How does a binder grip a surface where carboxylates lie beside tyrosine and histidine rings? It has to cover the rings while giving each charge it buries a partner. That is the problem posed by this largely helical site on a phage DNA packaging protein.

The target sequence: MPDYAFYRESYLGEDIPEAQFPRFLRRAEAELARMRDVYAVAPRPGLDPDNAEAMALCAIADAVYEFAQEDEARGLSGMTVGSVSESYTAPPELCATTLALRAAHYRHEAGYYLQIGRWLPHA

The starting binder, a nanobody: QVQLVESGGGLVQAGGSLRLSCAASGSIFSFFRMGWYRQAPGKQRELVATIFDDGFTSYADSVKGRFTISRDNAKNTVYLQMNSLKPEDTAVYYCRHHDMGGIGSLSYWGQGTQVTVSS

Structure prediction before any mutation:
Amino acid sequence: MPDYAFYRESYLGEDIPEAQFPRFLRRAEAELARMRDVYAVAPRPGLDPDNAEAMALCAIADAVYEFAQEDEARGLSGMTVGSVSESYTAPPELCATTLALRAAHYRHEAGYYLQIGRWLPHA
Amino acid sequence: QVQLVESGGGLVQAGGSLRLSCAASGSIFSFFRMGWYRQAPGKQRELVATIFDDGFTSYADSVKGRFTISRDNAKNTVYLQMNSLKPEDTAVYYCRHHDMGGIGSLSYWGQGTQVTVSS
Repeated sequence: MPDYAFYRESYLGEDIPEAQFPRFLRRAEAELARMRDVYAVAPRPGLDPDNAEAMALCAIADAVYEFAQEDEARGLSGMTVGSVSESYTAPPELCATTLALRAAHYRHEAGYYLQIGRWLPHA
Repeated sequence: QVQLVESGGGLVQAGGSLRLSCAASGSIFSFFRMGWYRQAPGKQRELVATIFDDGFTSYADSVKGRFTISRDNAKNTVYLQMNSLKPEDTAVYYCRHHDMGGIGSLSYWGQGTQVTVSS
């Protein structure tokens, strides 16, 4: 698992403060676990498998942090995703459409380090 | 080294449109993503739109349906078409380039361009 030193020194992350990194890493792990439930996931060729997952987790964590900042700026009660919403259009709560689009964003972030899809290229 | 030059900001009346441009030059790797951020006075900088190297786009909820991010690969330029502008869109808009080439997420920022939407 990446620690904050890995985030800063290997991934070169700039956005997440040290005190908040463990929280956003935990959310990134949940997002990656959700991807593994739906997709075949493997390290991209040419990357160390352990580094590839750590890089992907950092990239997802950055994205989760950015959306949390957006939610706070809009006055949403920000960090609790699973308690939102019976409505796709109900401000200030996050709707299911917004959550689905964010999940797709996280998958694209992870895709720089992991192959994610129904069929893996080498098998 | 990547340099980013933003243009297209200005003053516009509510309901109007602007198109921002962000031209990237220098050493651009195969794996990258670009985004637009904005910062209003007294507020935190927020992500507005992202475009990935495969063309997938993502938007802040507050701008969906009004703003469109696009890319001209031949010119290494990313655009933000801003329609139906509101006074709440007033901010300095920044372009950000992430090099995702496996040595980390090296990030570069543009200088910012002011967008002002009057009532």

Numbering runs sequentially along each chain, with no antibody scheme. All structures and binding changes here are computed predictions, not measurements. Each step is compared with the parent sequence, the best design so far.

We begin in the binder's CDR3, where G104 grazes the target's Y11 and its surroundings, and L106 rests on target L12. Does G104D+L106S enhance affinity? No, predicted affinity is greatly diminished, and no reliable complex emerges. Trading a flexible glycine and a greasy leucine for polar groups may suit this patch poorly.

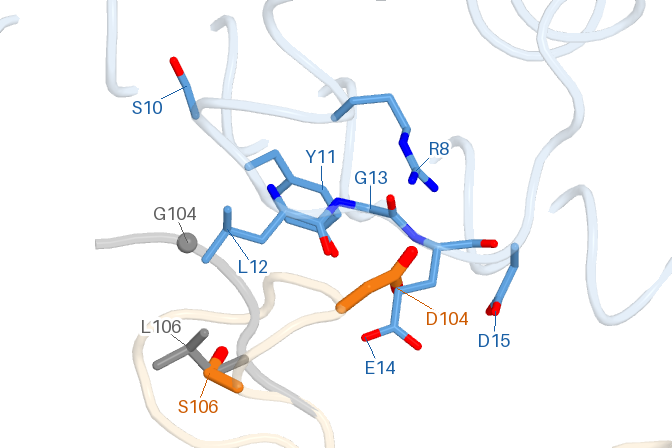
G104D+L106S on the parent's pose near target Y11 and L12, with old side chains gray, new ones orange and target residues blue. Here and below, any dashes link polar atoms that lie close in one sampled model; the text goes by what most predictions agree on, which may be fewer bonds.

In CDR1, R33 forms a salt bridge with target E109 and lies against Y112, while CDR3's M100 touches Y112 and Y113. Does the binder attach better after R33T+M100L? No, it is predicted to attach far less well, with no dependable pose. Threonine has neither arginine's reach nor its charge, though leucine may share the blame.

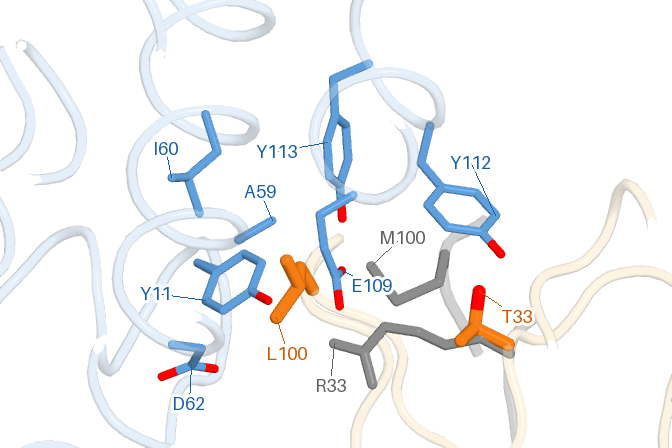
R33T+M100L on the parent's pose, with target E109, Y112 and Y113.

CDR2's F52 sits on a helix face made of target H105, H108, E109 and Y112, and L106 still meets L12. Is F52N+L106W a stronger binder? No, it is modelled as much weaker, its placement uncertain. Asparagine probably covers too little of that face, and tryptophan may crowd L12.

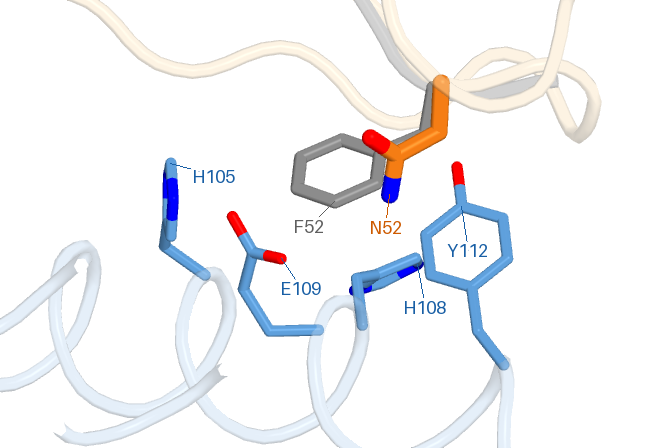
F52N on the parent's pose, facing target H105, H108, E109 and Y112.

The binder's D53 touches target Y112 and makes a backbone hydrogen bond to it, F56 covers A104 and H108, and I103 skims S10, L12 and M55. Does D53Y+F56H+I103P weaken or strengthen the association? It sharply weakens the predicted association, leaving no trustworthy structure. Added bulk, a more polar ring and a stiffened loop are all possible causes.

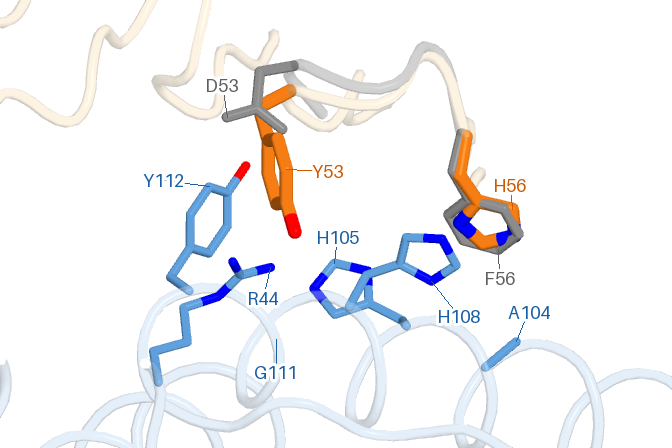
D53Y+F56H on the parent's pose, near target A104, H108 and Y112.

In CDR1, F32 hydrogen bonds through its backbone to target Y112, while CDR3's H98 has no steady partner. Is F32K+H98R enhancing, neutral or detrimental? Enhancing, by prediction, and it becomes the parent sequence. K32 keeps the backbone bond, and R98 forms a salt bridge with target D62. Elsewhere, R33 gains a bridge to E66 and G101 a backbone bond to Y113, while M100 leaves Y113. Extra positive charge plausibly suits this acidic site, although neither swap is tested alone.

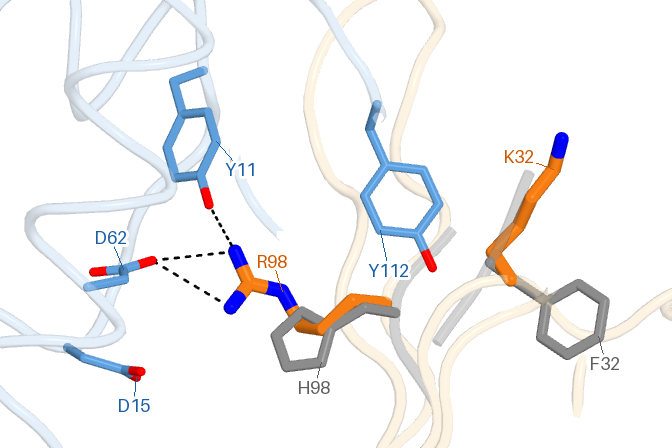
F32K+H98R with target Y11, D15, D62 and Y112.

The binder's S58 hydrogen bonds to target H105, framework-adjacent R96 pairs with E14, D15 and E66, and S105 lies along Y11, bonded backbone to backbone. Does S58F+R96G+S105G raise affinity? No, computed affinity falls steeply, and the binder finds no convincing pose. Stripping the positive charge from an acidic cluster is a likely cost, as is losing the hydroxyl beside H105.

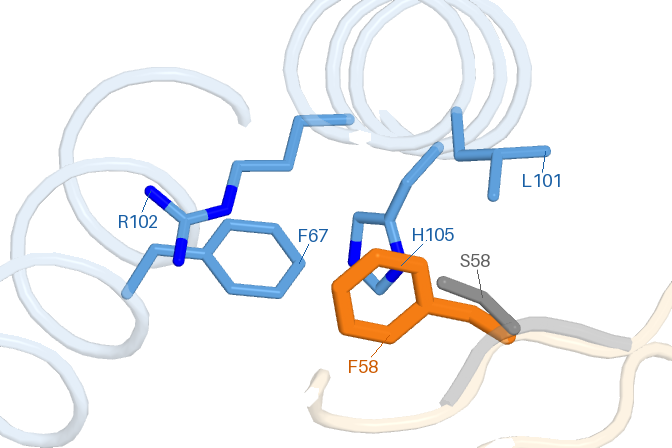
S58F on the parent's pose, near target F67, L101, R102 and H105.

Consider F56 over target A104 and H108, M100 on Y112, and L106 on L12. Would F56E+M100Y+L106I attach better? No, far less well in the prediction, which cannot settle on a complex. Glutamate replaces a nonpolar cover with a charge on a helix already carrying E109, though the other swaps could also disturb the fit.

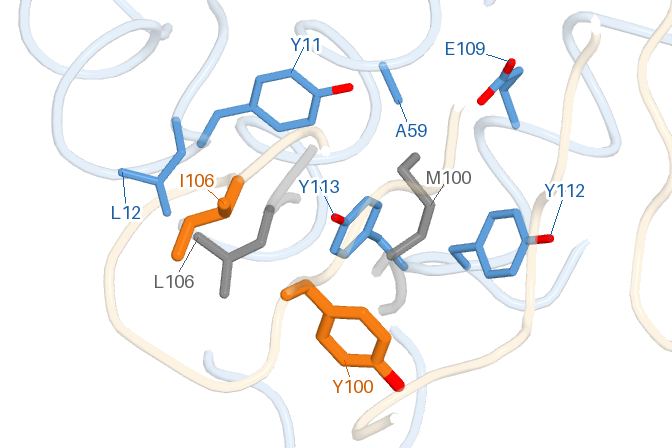
M100Y+L106I on the parent's pose, near target L12, Y112 and Y113.

F52 and S58 both touch target H105, the ring also reaching H108, E109 and Y112. Is F52P+S58G stronger? No, it is expected to be far weaker, and no firm pose results. A ring and a hydroxyl disappear together, probably leaving the histidine poorly covered.

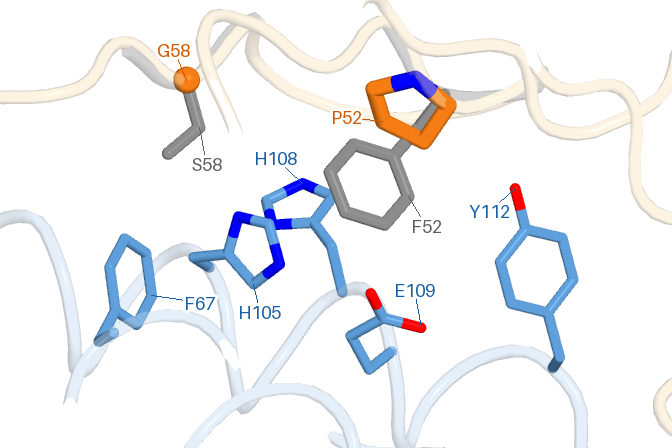
F52P+S58G on the parent's pose, beside target H105, H108 and Y112.

Take F52 on that helix again, with G101, whose backbone bonds to target Y113, and L106 on L12. What does F52T+G101Y+L106I do to the association? It weakens it greatly in the model, which offers no credible arrangement. Threonine may be too small for the helix face, and tyrosine too large for the glycine's place.

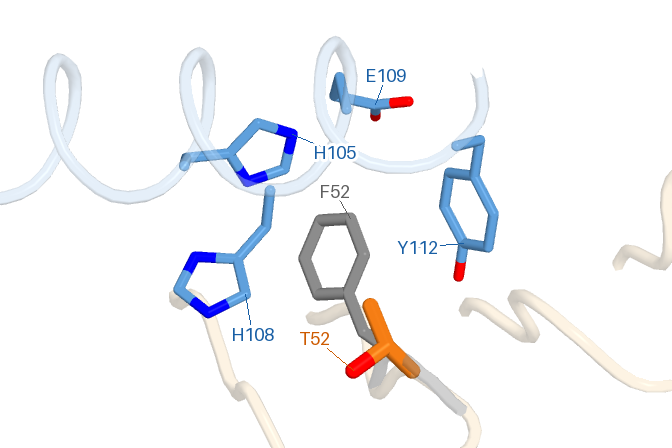
F52T on the parent's pose, opposite target H105, H108, E109 and Y112.

K32 makes its backbone bond to target Y112, CDR2's T50 touches H105, and CDR3's S107 hydrogen bonds to E14. How would you classify K32R+T50S+S107T? Strongly detrimental, as computed, with the pose left in doubt. Each swap is conservative, and the contacts do not explain so large a loss.

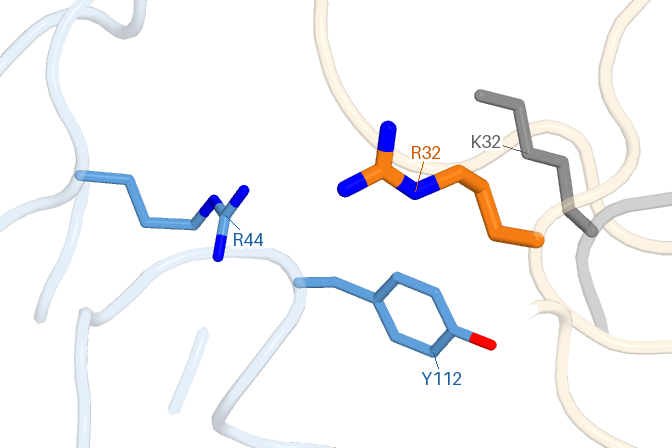
K32R with target R44 and Y112.

Beside F52 and its contacts from target H105 to Y112, the binder's T57 has no lasting partner. Does F52Y+T57I enhance affinity? No, predicted affinity is much diminished, without a reliable pose. Even an added hydroxyl may fit badly here, or isoleucine may unsettle CDR2. Every replacement of F52 so far has come with another swap, so its importance remains an inference.

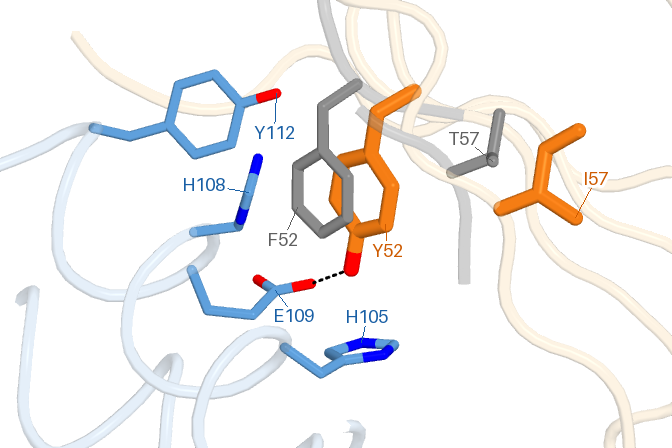
F52Y+T57I with target H105, H108, E109 and Y112.

CDR2's D54 hydrogen bonds to target H108, and I103 just brushes M55. Does the binder attach better with D54T+I103G? No, modelled attachment is far poorer and its geometry unresolved. Threonine may not replace the carboxylate as a partner for histidine, and glycine could loosen CDR3.

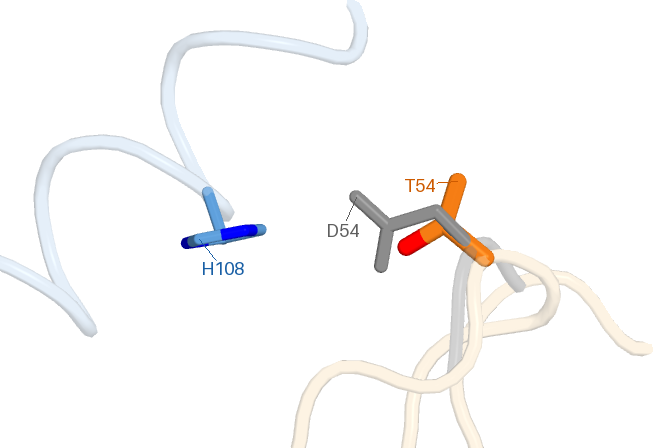
D54T on the parent's pose, next to target H108.

T50 meets target H105, M100 lies on Y112, and G104 now makes a backbone bond to Y113. Is T50V+M100S+G104P a stronger binder? Yes, it is predicted to be stronger, and it becomes the parent sequence. V50 only grazes H105, S100 still touches Y112, and P104 settles against L12. In the framework, the binder's S62 gains a backbone bond to E70, while D61 gains a salt bridge to R102, loses its bond to T98 and comes near the like-charged D71. R98 gives up target D62, and S105 its backbone bond to Y11. Proline may brace CDR3 while adding nonpolar contact, but the credit belongs to the set.

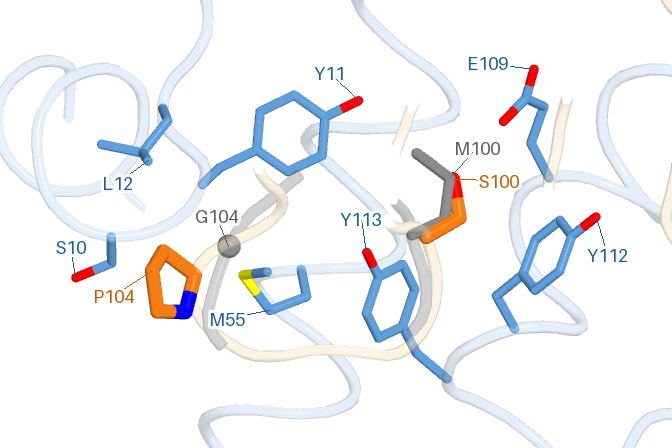
M100S+G104P with target Y11, L12, Y112 and Y113.

In this parent, R98 lies on target Y11 and hydrogen bonds to it and to the backbone of Y11 and L12, while I103 presses on M55. Does R98G+I103N strengthen or weaken the association? It weakens it severely by prediction, and no dependable complex forms. Glycine cannot supply arginine's side-chain bonds, and asparagine is probably a poor neighbour for methionine.

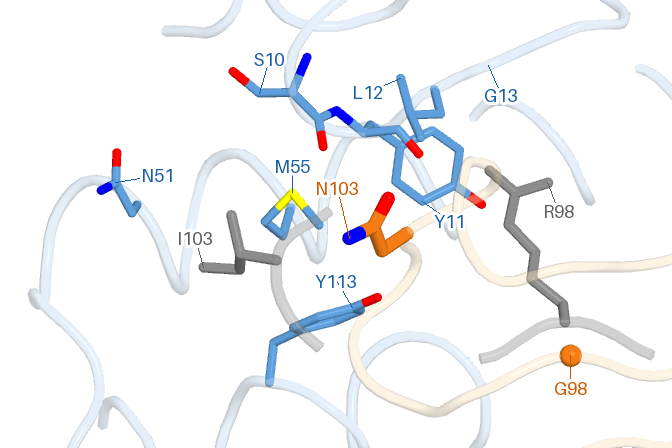
R98G+I103N on the parent's pose, near target Y11, L12 and M55.

G102 lightly touches target M55 and Y113, and S105 rests on Y11. Is G102D+S105N enhancing, neutral or detrimental? Detrimental in the prediction, though less drastically than the earlier losses. N105 stays on Y11, and D102 merely grazes the target's L47. R98 regains target D62, and D61 regains T98 and moves clear of E70 and D71, but R33 loses its bridge to E66. That loss, or an added acid on a binder facing an acidic site, may outweigh the gains.

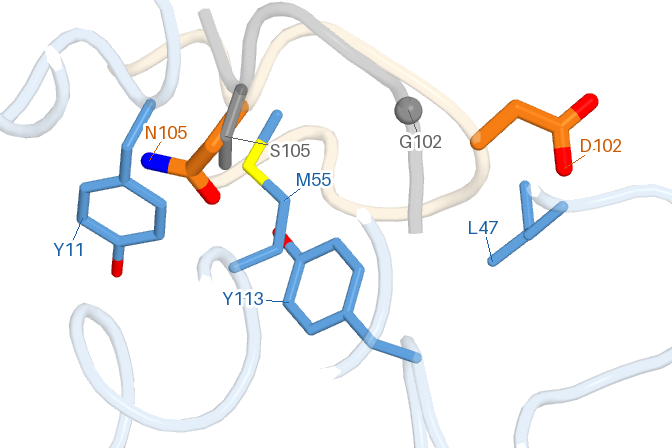
G102D+S105N with target Y11, L47, M55 and Y113.

F52 still covers the target helix, S58 bonds to H105, and S107 now only skirts E14. Does F52W+S58Y+S107D enhance affinity? No, computed affinity drops sharply, with no secure pose. The larger rings may crowd H105, and aspartate could repel E14.

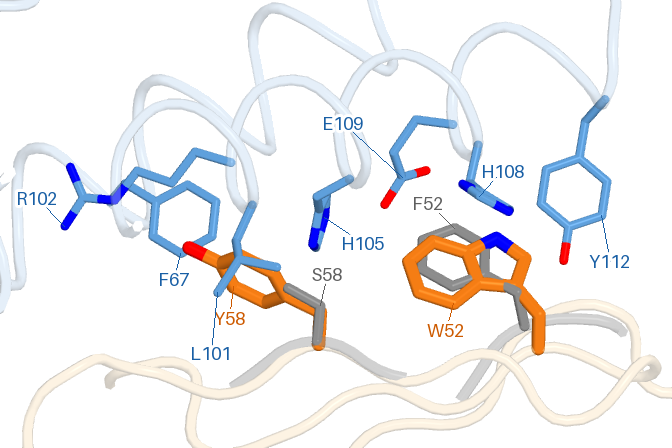
F52W+S58Y on the parent's pose, near target F67, H105, H108 and Y112.

The best design overall therefore carries F32K+H98R and T50V+M100S+G104P. It is predicted to bind far better than the start, with a confidently modelled interface.

Its sequence: QVQLVESGGGLVQAGGSLRLSCAASGSIFSFKRMGWYRQAPGKQRELVAVIFDDGFTSYADSVKGRFTISRDNAKNTVYLQMNSLKPEDTAVYYCRHRDSGGIPSLSYWGQGTQVTVSS

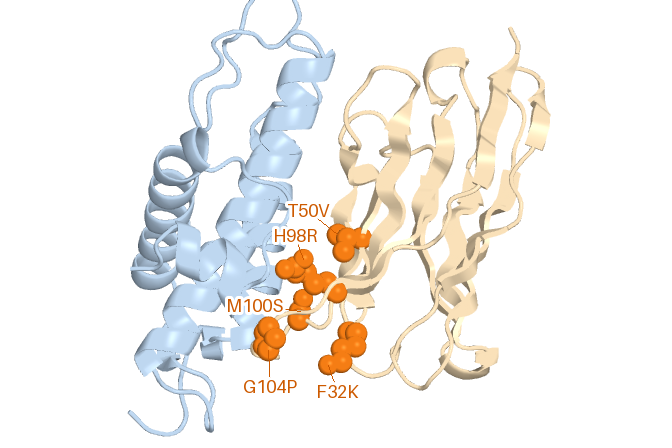
The final complex, target pale blue and binder pale orange, with side chains that differ from the start as orange spheres.

So what does this target want? With the caution that every swap was tested in company, the predictions favor phenylalanines at binder positions 52 and 56 over the target's H105 to Y112 helix, flanked by D54 and a small S58 to bond with its histidines. They favor arginines at 33, for E66 and E109, at 96, for E14 and D15, and at 98, for Y11 and the neighbouring backbone. In CDR3 they favor nonpolar I103 against M55 and P104 against L12, with small residues at 100 to 102. The framework adds Y37 on E66, and D61 paired with R74 and R102. They argue against replacing F52, removing those arginines, putting bulk at 58 or adding acids to CDR3.